# Substitutions in a minibinder against a Vagococcus terminase small subunit

The target is the terminase small subunit from Vagococcus, possibly a single domain of it: MAKDGISEDCKNLIEYVRLFTFKPLTVREVHELERFYTENKLLTPKQARFCHYYDLHRNKLKAYKLTYNCSVKSANANVHRLFKNENVLTFIKALNQRTGCLVIRYMTFSREADRLGLSKKDRHLGSEILNDDLNDM

The starting binder has 75 residues: MLTLEEFKKMVLERLNKKELKSKKEFKEAGYDVLEELLQEFSNNEEKYNSFNKYMGSDEAIQDLFEELYEKYKKR

This is the structural model for those sequences.
Amino acid sequence: MAKDGISEDCKNLIEYVRLFTFKPLTVREVHELERFYTENKLLTPKQARFCHYYDLHRNKLKAYKLTYNCSVKSANANVHRLFKNENVLTFIKALNQRTGCLVIRYMTFSREADRLGLSKKDRHLGSEILNDDLNDM
Amino acid sequence: MLTLEEFKKMVLERLNKKELKSKKEFKEAGYDVLEELLQEFSNNEEKYNSFNKYMGSDEAIQDLFEELYEKYKKR
């Protein structure tokens, strides 16, 4: 949907935010990435499940326990090994970018809008465009 | 659970340690502090969710900085 009346500076800022704050993966794209990792044996199914629980809970011990159905003591002893796997780290990063993208986009937009001196009208309309981007995911 | 007032206090405490000569400098340091807290909160589900709730719009971020700048000037 076109947003009439926004300044060229605001249009440029929106494109900057889209380019430099990582476009979040859609639900379908996350599933495709997970399938790529598991079908190519870069992650086991349990390692992929760990990444999802970690992204959801932001707690490595909880995620490990939920994934491997083990005691807290066992999780404490073993969880560090998962974080040594580069494919685990990469998949977690992709998941985190999707779930955290909103906050980063608003902070980036706000910071640059301040530096550019954008009007309240521009800030409101620009914020609506960024909101629409996230609602399409 | 982290409340909005506790969150504001955390931000202001870090800003109070800095010598900031203008509102522009205050807001730039404010963005730096918010990035620091987001990073620190990344491994804590409740704090991360609170951050996202409190800083989920340009308006919320600006309201925070306006309120905290007035308090900063009085320190």
């Amino acid at each position: 949907m076109a947003k009439d009346g926004i300044s060229e500076d605001c249009k440029n800022l929106i494109e900057y935010v889209r380019l430099f704050t990582f476009k979040p993966l859609t639900v379908r794209e996350v599933h495709e990435l997970e399938r790529f990792y598991t079908e190519n044996k870069l992650l086991t199914p349990k390692q992929a499940r760990f990444c999802h629980y970690y992204d959801l809970h932001r707690n490595k011990l909880k995620a490990y326990k939920l994934t491997y159905n083990c005691s807290v003591k066992s999780a404490n002893a073993n969880v560090h090994r998962l974080f040594k796997n580069e494919n685990v780290l990469t998949f977690i990063k992709a998941l985190n970018q999707r779930t955290g993208c909103l906050v980063i986009r608003y902070m980036t937009f706000s910071r640059e809008a301040d530096r550019l001196g954008l009007s309240k009208k521009d800030r409101h309309l620009g914020s609506e465009i960024l909101n629409d981007d996230l609602n399409d995911m | 659970m982290l409340t909005l007032e506790e969150f504001k206090k955390m931000v202001l405490e870090r800003l109070n340690k800095k010598e900031l000569k203008s509102k522009k400098e205050f807001k730039e340091a404010g963005y730096d502090v918010l990035e620091e807290l987001l990073q620190e909160f990344s491994n804590n589900e409740e704090k991360y969710n609170s951050f996202n709730k409190y800083m989920g719009s340009d308006e919320a971020i600006q309201d925070l900085f306006e309120e905290l700048y007035e308090k900063y000037k009085k320190r």

The site is mostly helical. The target's V103, Y106 and M107 form a hydrophobic patch, met by binder residues including L38, F51 and I61. Beside it, the target's R111, D114 and R115 form salt bridges with binder helix 2, while its R123 meets helix 4 and its loop residue R58 meets helix 3. All structures and outcomes described here come from computation, not from experiment.

Each variant is built on, and compared with, the working design, meaning the best so far.

1. This variant combines E to D at position 28, S to R at 42, S to N at 57 and Q to E at 62. Predicted affinity falls sharply. In the starting binder, E28 pairs with the target's R111 and R115, Q62 rests against target R123, and both serines are peripheral. The variant cannot be placed reliably on the target, and no single substitution can be blamed.

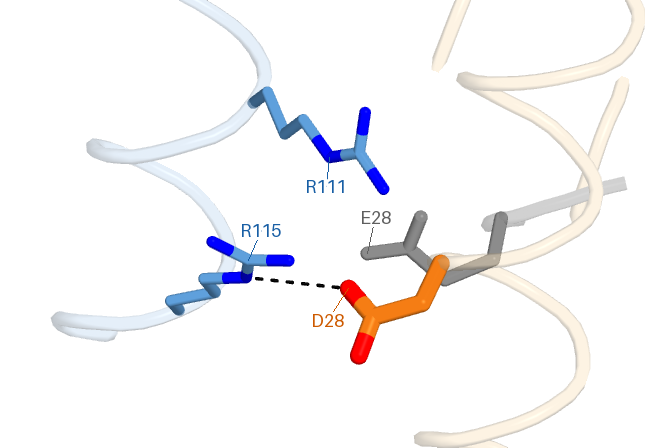
E to D at position 28 beside target R111 and R115, with the old side chain gray, the new one orange and target residues blue. Here and below, any dashes link polar atoms that lie close in one sampled model; a bond that most other predictions lack is treated as absent in the text.

2. N to F at position 49, in helix 3, is predicted to boost binding. The asparagine has no stable partner, whereas the phenylalanine lies against target R58 and the binder shifts its placement. An aromatic ring can cover an arginine's flat tip or aliphatic stem, which may explain the gain. This becomes the working design.

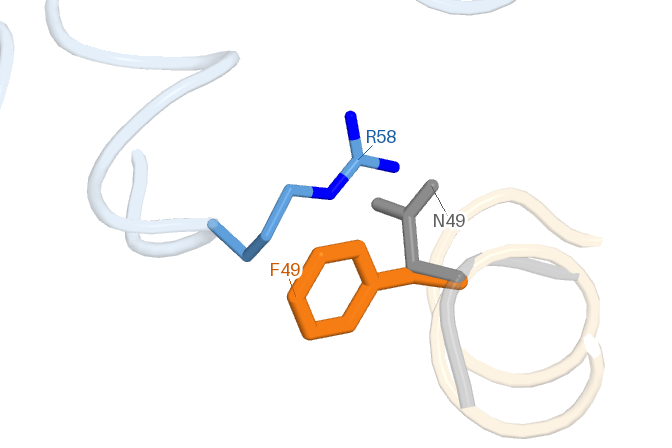
N to F at position 49 near target R58, with the old binder overlaid on the new pose.

3. With E to Q at position 28, in helix 2, predicted binding is weaker. The salt bridges to target R111 and R115 give way to glancing contacts, although binder Y48 now reaches target N96. Glutamine is close to glutamate in size but neutral, so the missing charge is the likely cause. E28 stays.

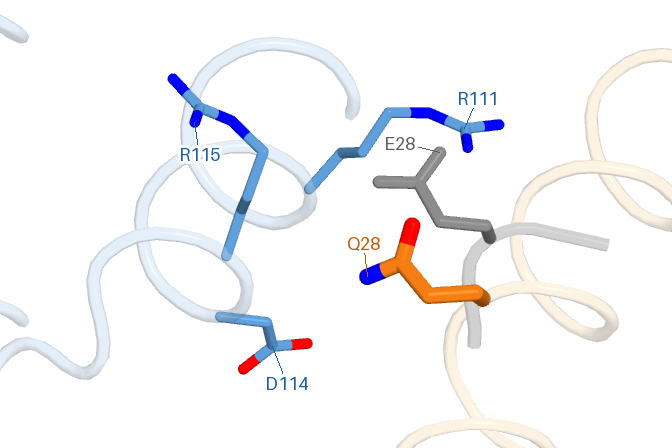
E to Q at position 28, with target R111, D114 and R115.

4. M to E at position 1 leaves predicted affinity essentially unchanged. Neither side chain engages the target steadily from this terminal loop, so the new charge presumably has little to act on. The substitution is not adopted here.

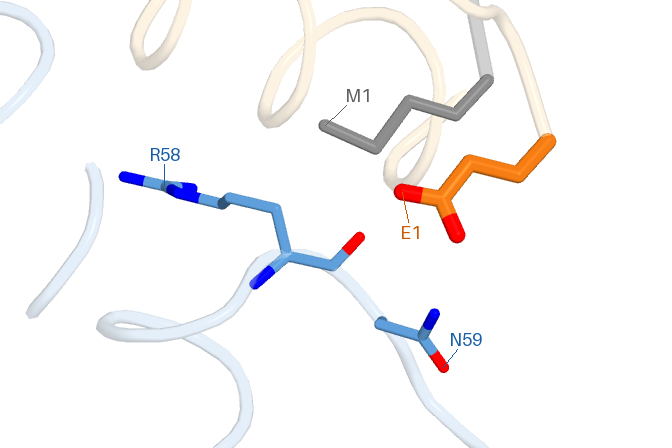
M to E at position 1, with target R58 and N59.

5. M to L at position 55, in helix 3, is predicted to be harmless but no real help. Methionine grazes target V103, and leucine grazes target Y106. One marginal hydrophobic contact seems as good as another, and the working design keeps M55.

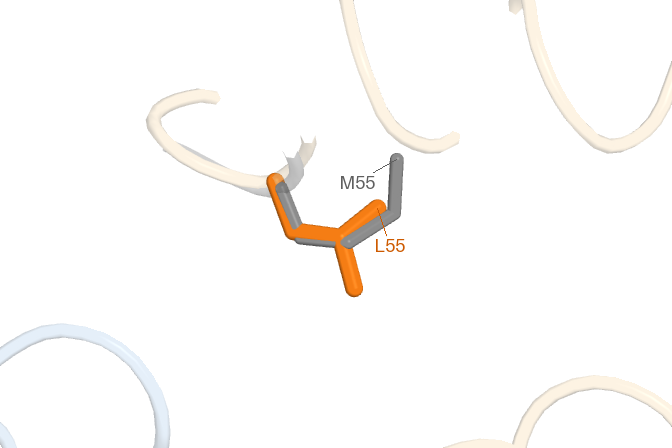
M to L at position 55, with the old binder overlaid on the new pose and no target residue near enough to draw.

6. M to E at position 1, E to D at 35, K to E at 53 and G to L at 56 come together, and predicted affinity rises. In helix 3, G56 only skims target Y106, but leucine supplies a hydrophobic side chain that settles against target L102. Binder D35 keeps the salt bridge to target R111 while giving up M107, and positions 1 and 53 remain without steady partners. Elsewhere, binder E45 reaches target L89, binder E46 pairs with target K60, and binder D58 leaves target F109. The leucine is a plausible contributor, though this variant alone cannot assign credit. All four substitutions enter the working design.

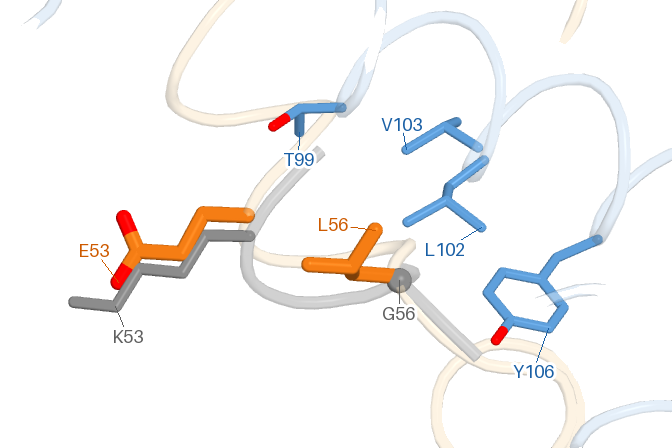
G to L at position 56 and K to E at 53, with target T99, L102, V103 and Y106.

7. Y to E at position 31, in helix 2, is predicted to be very harmful. The tyrosine lies against target S110, R111 and D114, hydrogen bonding to D114 and to the backbone of S110 and R111. With glutamate, no dependable complex emerges. Losing the ring and bringing a negative charge near D114 probably both count.

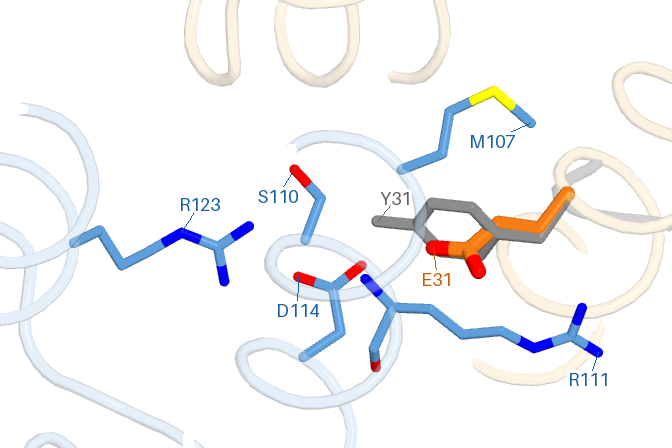
Y to E at position 31, overlaid on the earlier pose near target S110, R111 and D114.

8. Y to S at position 31 also makes predicted binding far weaker, leaving the binder's placement uncertain. Serine retains a hydroxyl and adds no charge, so repulsion cannot be the whole story at this position. The ring likely both covers the target surface and carries its hydroxyl within reach of partners. Y31 stays.

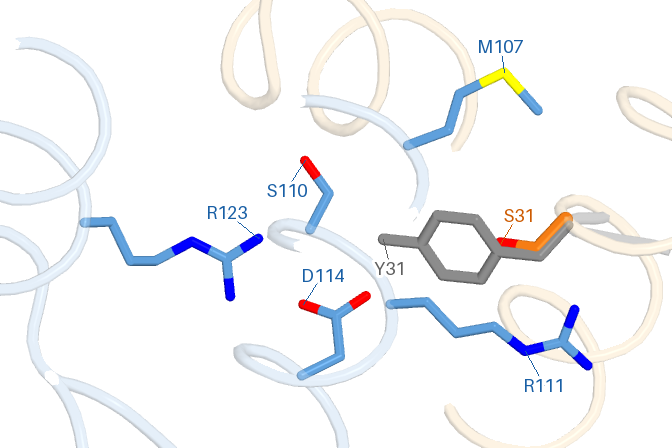
Y to S at position 31, overlaid on the earlier pose near target S110, R111 and D114.

9. Combining L to K at position 38, E to D at 46, F to L at 49 and L to Y at 56 is predicted to diminish binding greatly. In the working design, F49 nestles among target Y54, R58, I92 and N96, so a smaller side chain could be costly. The other substitutions alter residues facing target M107, K60 and L102. With no reliable pose, the effects cannot be separated, and the variant is dropped.

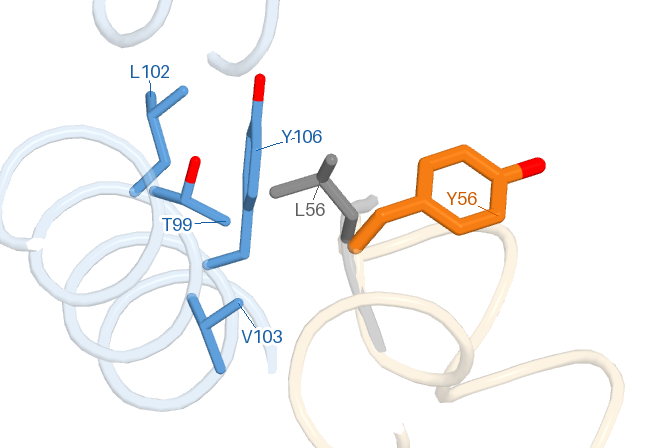
L to Y at position 56, overlaid on the earlier pose with target T99, L102, V103 and Y106.

10. With K to Y at position 27, Y to N at 31, E to D at 46 and F to E at 49, predicted affinity falls steeply. The binder sits differently, with N31 hydrogen bonding to target R81. Positions 27 and 46 lose their salt bridges to target D114 and K60, and position 49 loses its packing. Removing the rings at both 31 and 49 plausibly unseats the binder. Nothing is carried forward.

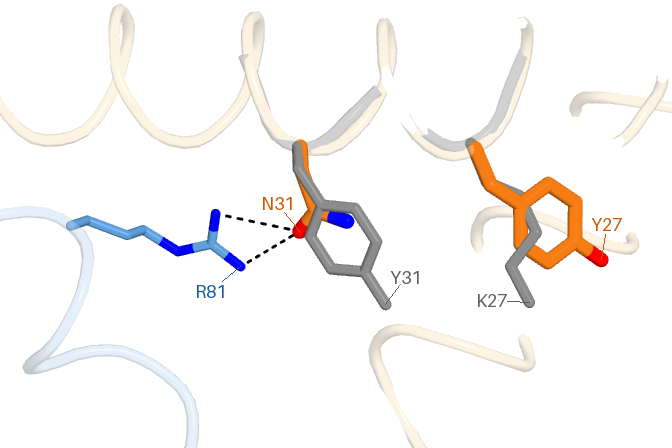
Y to N at position 31 and K to Y at 27, with target R81 and the old binder overlaid on the new pose.

11. L to Q at position 38, in helix 2, is predicted to be strongly harmful. The leucine only brushes target I104 and M107, yet the variant finds no convincing placement. Such light contacts do not explain so large a loss; perhaps leucine supports the binder's own helix packing. L38 stays.

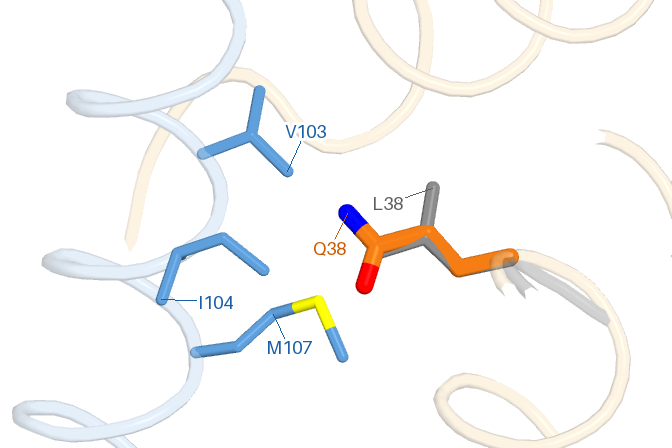
L to Q at position 38, overlaid on the earlier pose with target V103, I104 and M107.

12. After Q to K at position 62, in helix 4, predicted binding is much weaker. Neutral glutamine rests against target R123, while the lysine variant has no trustworthy pose. Repulsion between lysine and arginine is a reasonable guess. Glutamate here also accompanies a large loss in variant 1, amid other substitutions, so nothing shows that the opposite charge would help. Q62 stays.

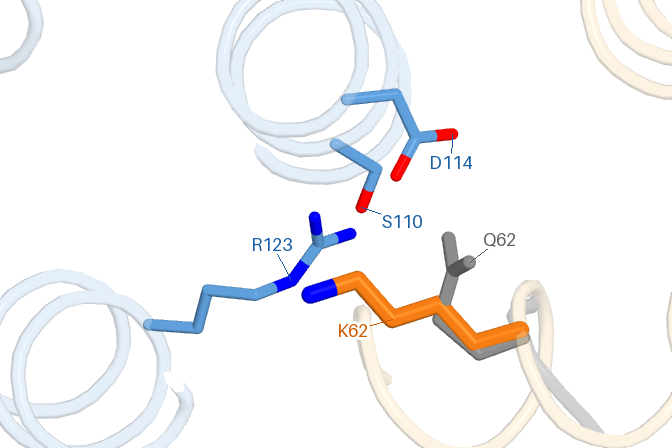
Q to K at position 62, overlaid on the earlier pose with target S110, D114 and R123.

13. This variant carries E to D at position 28, Y to L at 31, D to E at 32 and N to F at 52. Predicted affinity falls a long way, and no clear bound arrangement remains. The acids facing target R111 change length, and a bulky ring replaces the asparagine beside target T99 and V103. Given variants 7 and 8, losing Y31 is a leading suspect, though unproven here. The working design stands.

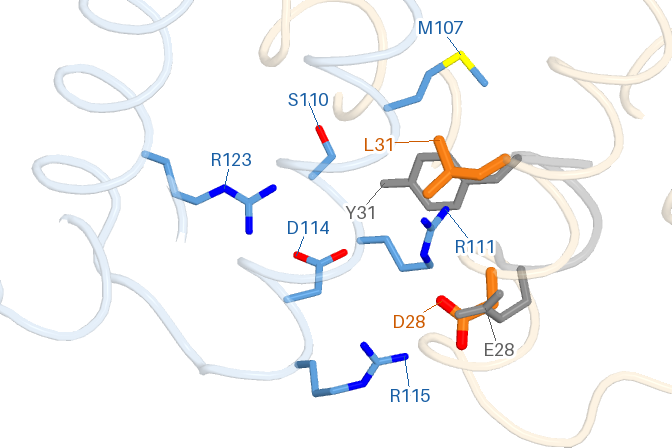
Y to L at position 31 and E to D at 28, near target S110, R111, D114 and R115.

14. Together, D to E at position 35, N to L at 43, N to F at 52 and L to G at 56 are predicted to diminish binding severely. Position 35 still pairs with target R111, position 43 stays unengaged, and F52 lies on target N96, G100 and V103. However, position 56 releases target L102, E46 leaves target K60 to binder E1, and F49 trades target R58 for L89. The new contacts apparently do not repay the losses, and the variant is set aside.

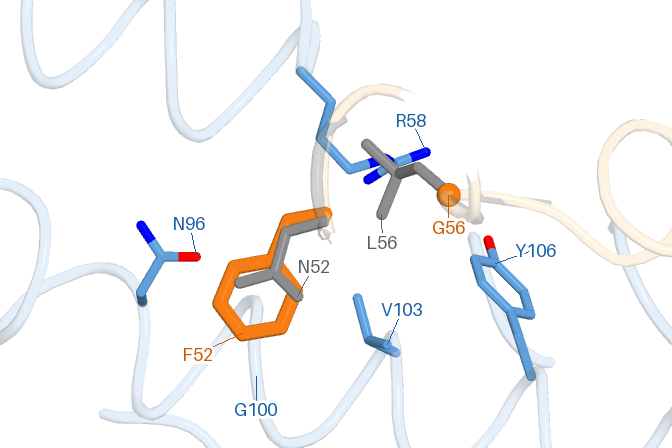
N to F at position 52 and L to G at 56 near target R58, N96, G100, V103 and Y106, with the old binder overlaid on the new pose.

15. I to L at position 61, in helix 4, leaves predicted binding far weaker. Isoleucine fits against target Y106, M107 and S110, whereas leucine keeps only M107. Binder Y31, E45 and E46 also lose some contact. The two side chains are isomers, which suggests that where the chain branches matters for seating the whole binder. I61 stays.

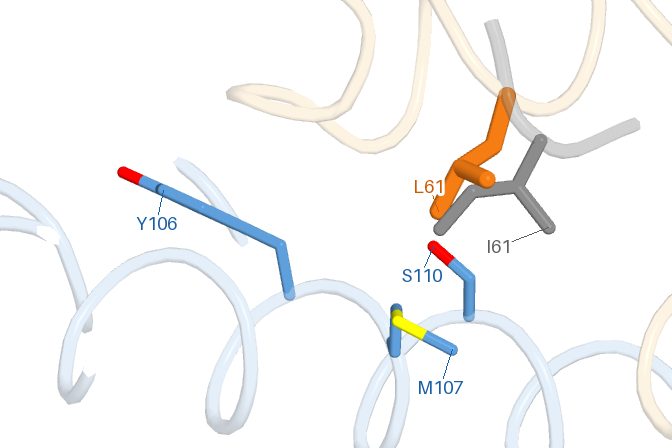
I to L at position 61, with target Y106, M107 and S110.

16. L to F at position 20, F to N at 49, N to K at 52 and L to G at 56 are jointly predicted to be very harmful. Loop position 20 has no steady partner either way, N49 retains only target R58, and contacts with target L102, L89 and K60 disappear. Binder K52 hydrogen bonds to target N96 and T99 but brings positive charge near R58. Lost packing and repulsion may both contribute, and none of these substitutions is kept.

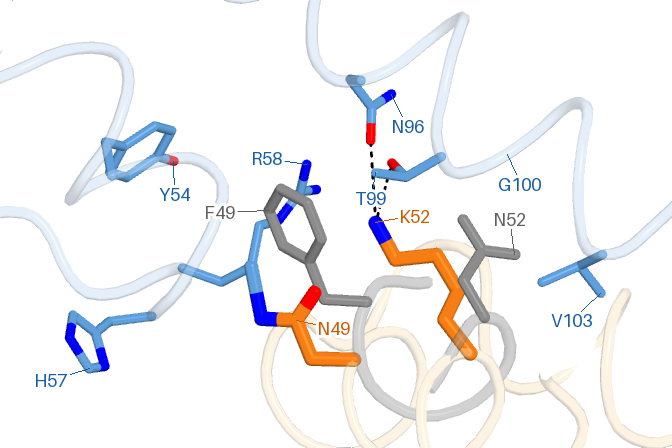
N to K at position 52 and F to N at 49, near target Y54, R58, N96, T99 and V103.

17. L to G at position 56, on its own, is predicted to diminish binding. Packing against target L102 becomes a faint touch on Y106. Binder E45 and E46 lose target L89 and K60, while binder D58 regains target F109. This undoes contact changes seen in variant 6, suggesting that L56 contributes to that gain and helps position helix 3. The leucine stays.

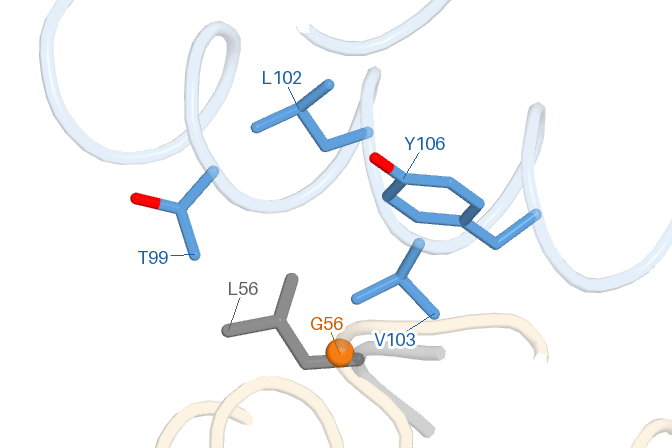
L to G at position 56, with target T99, L102, V103 and Y106.

The best design overall is variant 6, which carries M to E at position 1, E to D at 35, N to F at 49, K to E at 53 and G to L at 56. Its predicted binding is far stronger than the starting binder's, with moderate confidence in the modelled interface.

Its sequence is: ELTLEEFKKMVLERLNKKELKSKKEFKEAGYDVLDELLQEFSNNEEKYFSFNEYMLSDEAIQDLFEELYEKYKKR

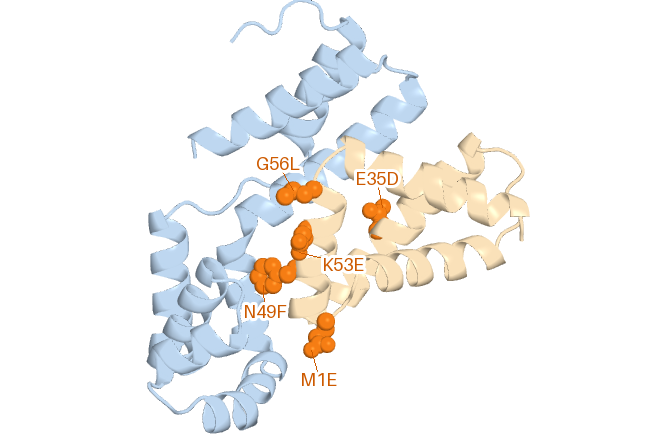
The final complex, with the target pale blue, the binder pale orange and side chains that differ from the start as orange spheres.

For this target, the predictions favor a binder with tyrosine at 31 against the target's S110, R111 and D114, and isoleucine at 61 against its Y106, M107 and S110. Along helix 3, they favor hydrophobic bulk: phenylalanine at 49 by target Y54, R58 and I92, and leucine at 56 on target L102. They also prefer glutamate at 28 facing target R111 and R115, leucine at 38, and glutamine at 62. Binder K27, D32, D35, E46 and D58 supply complementary charges, though none is tested alone.

The predictions argue against removing the ring at 31, neutralizing 28, making 38 polar, shrinking 56 to glycine, or putting a positive charge at 62. At 61, they disfavor even the conservative change to leucine.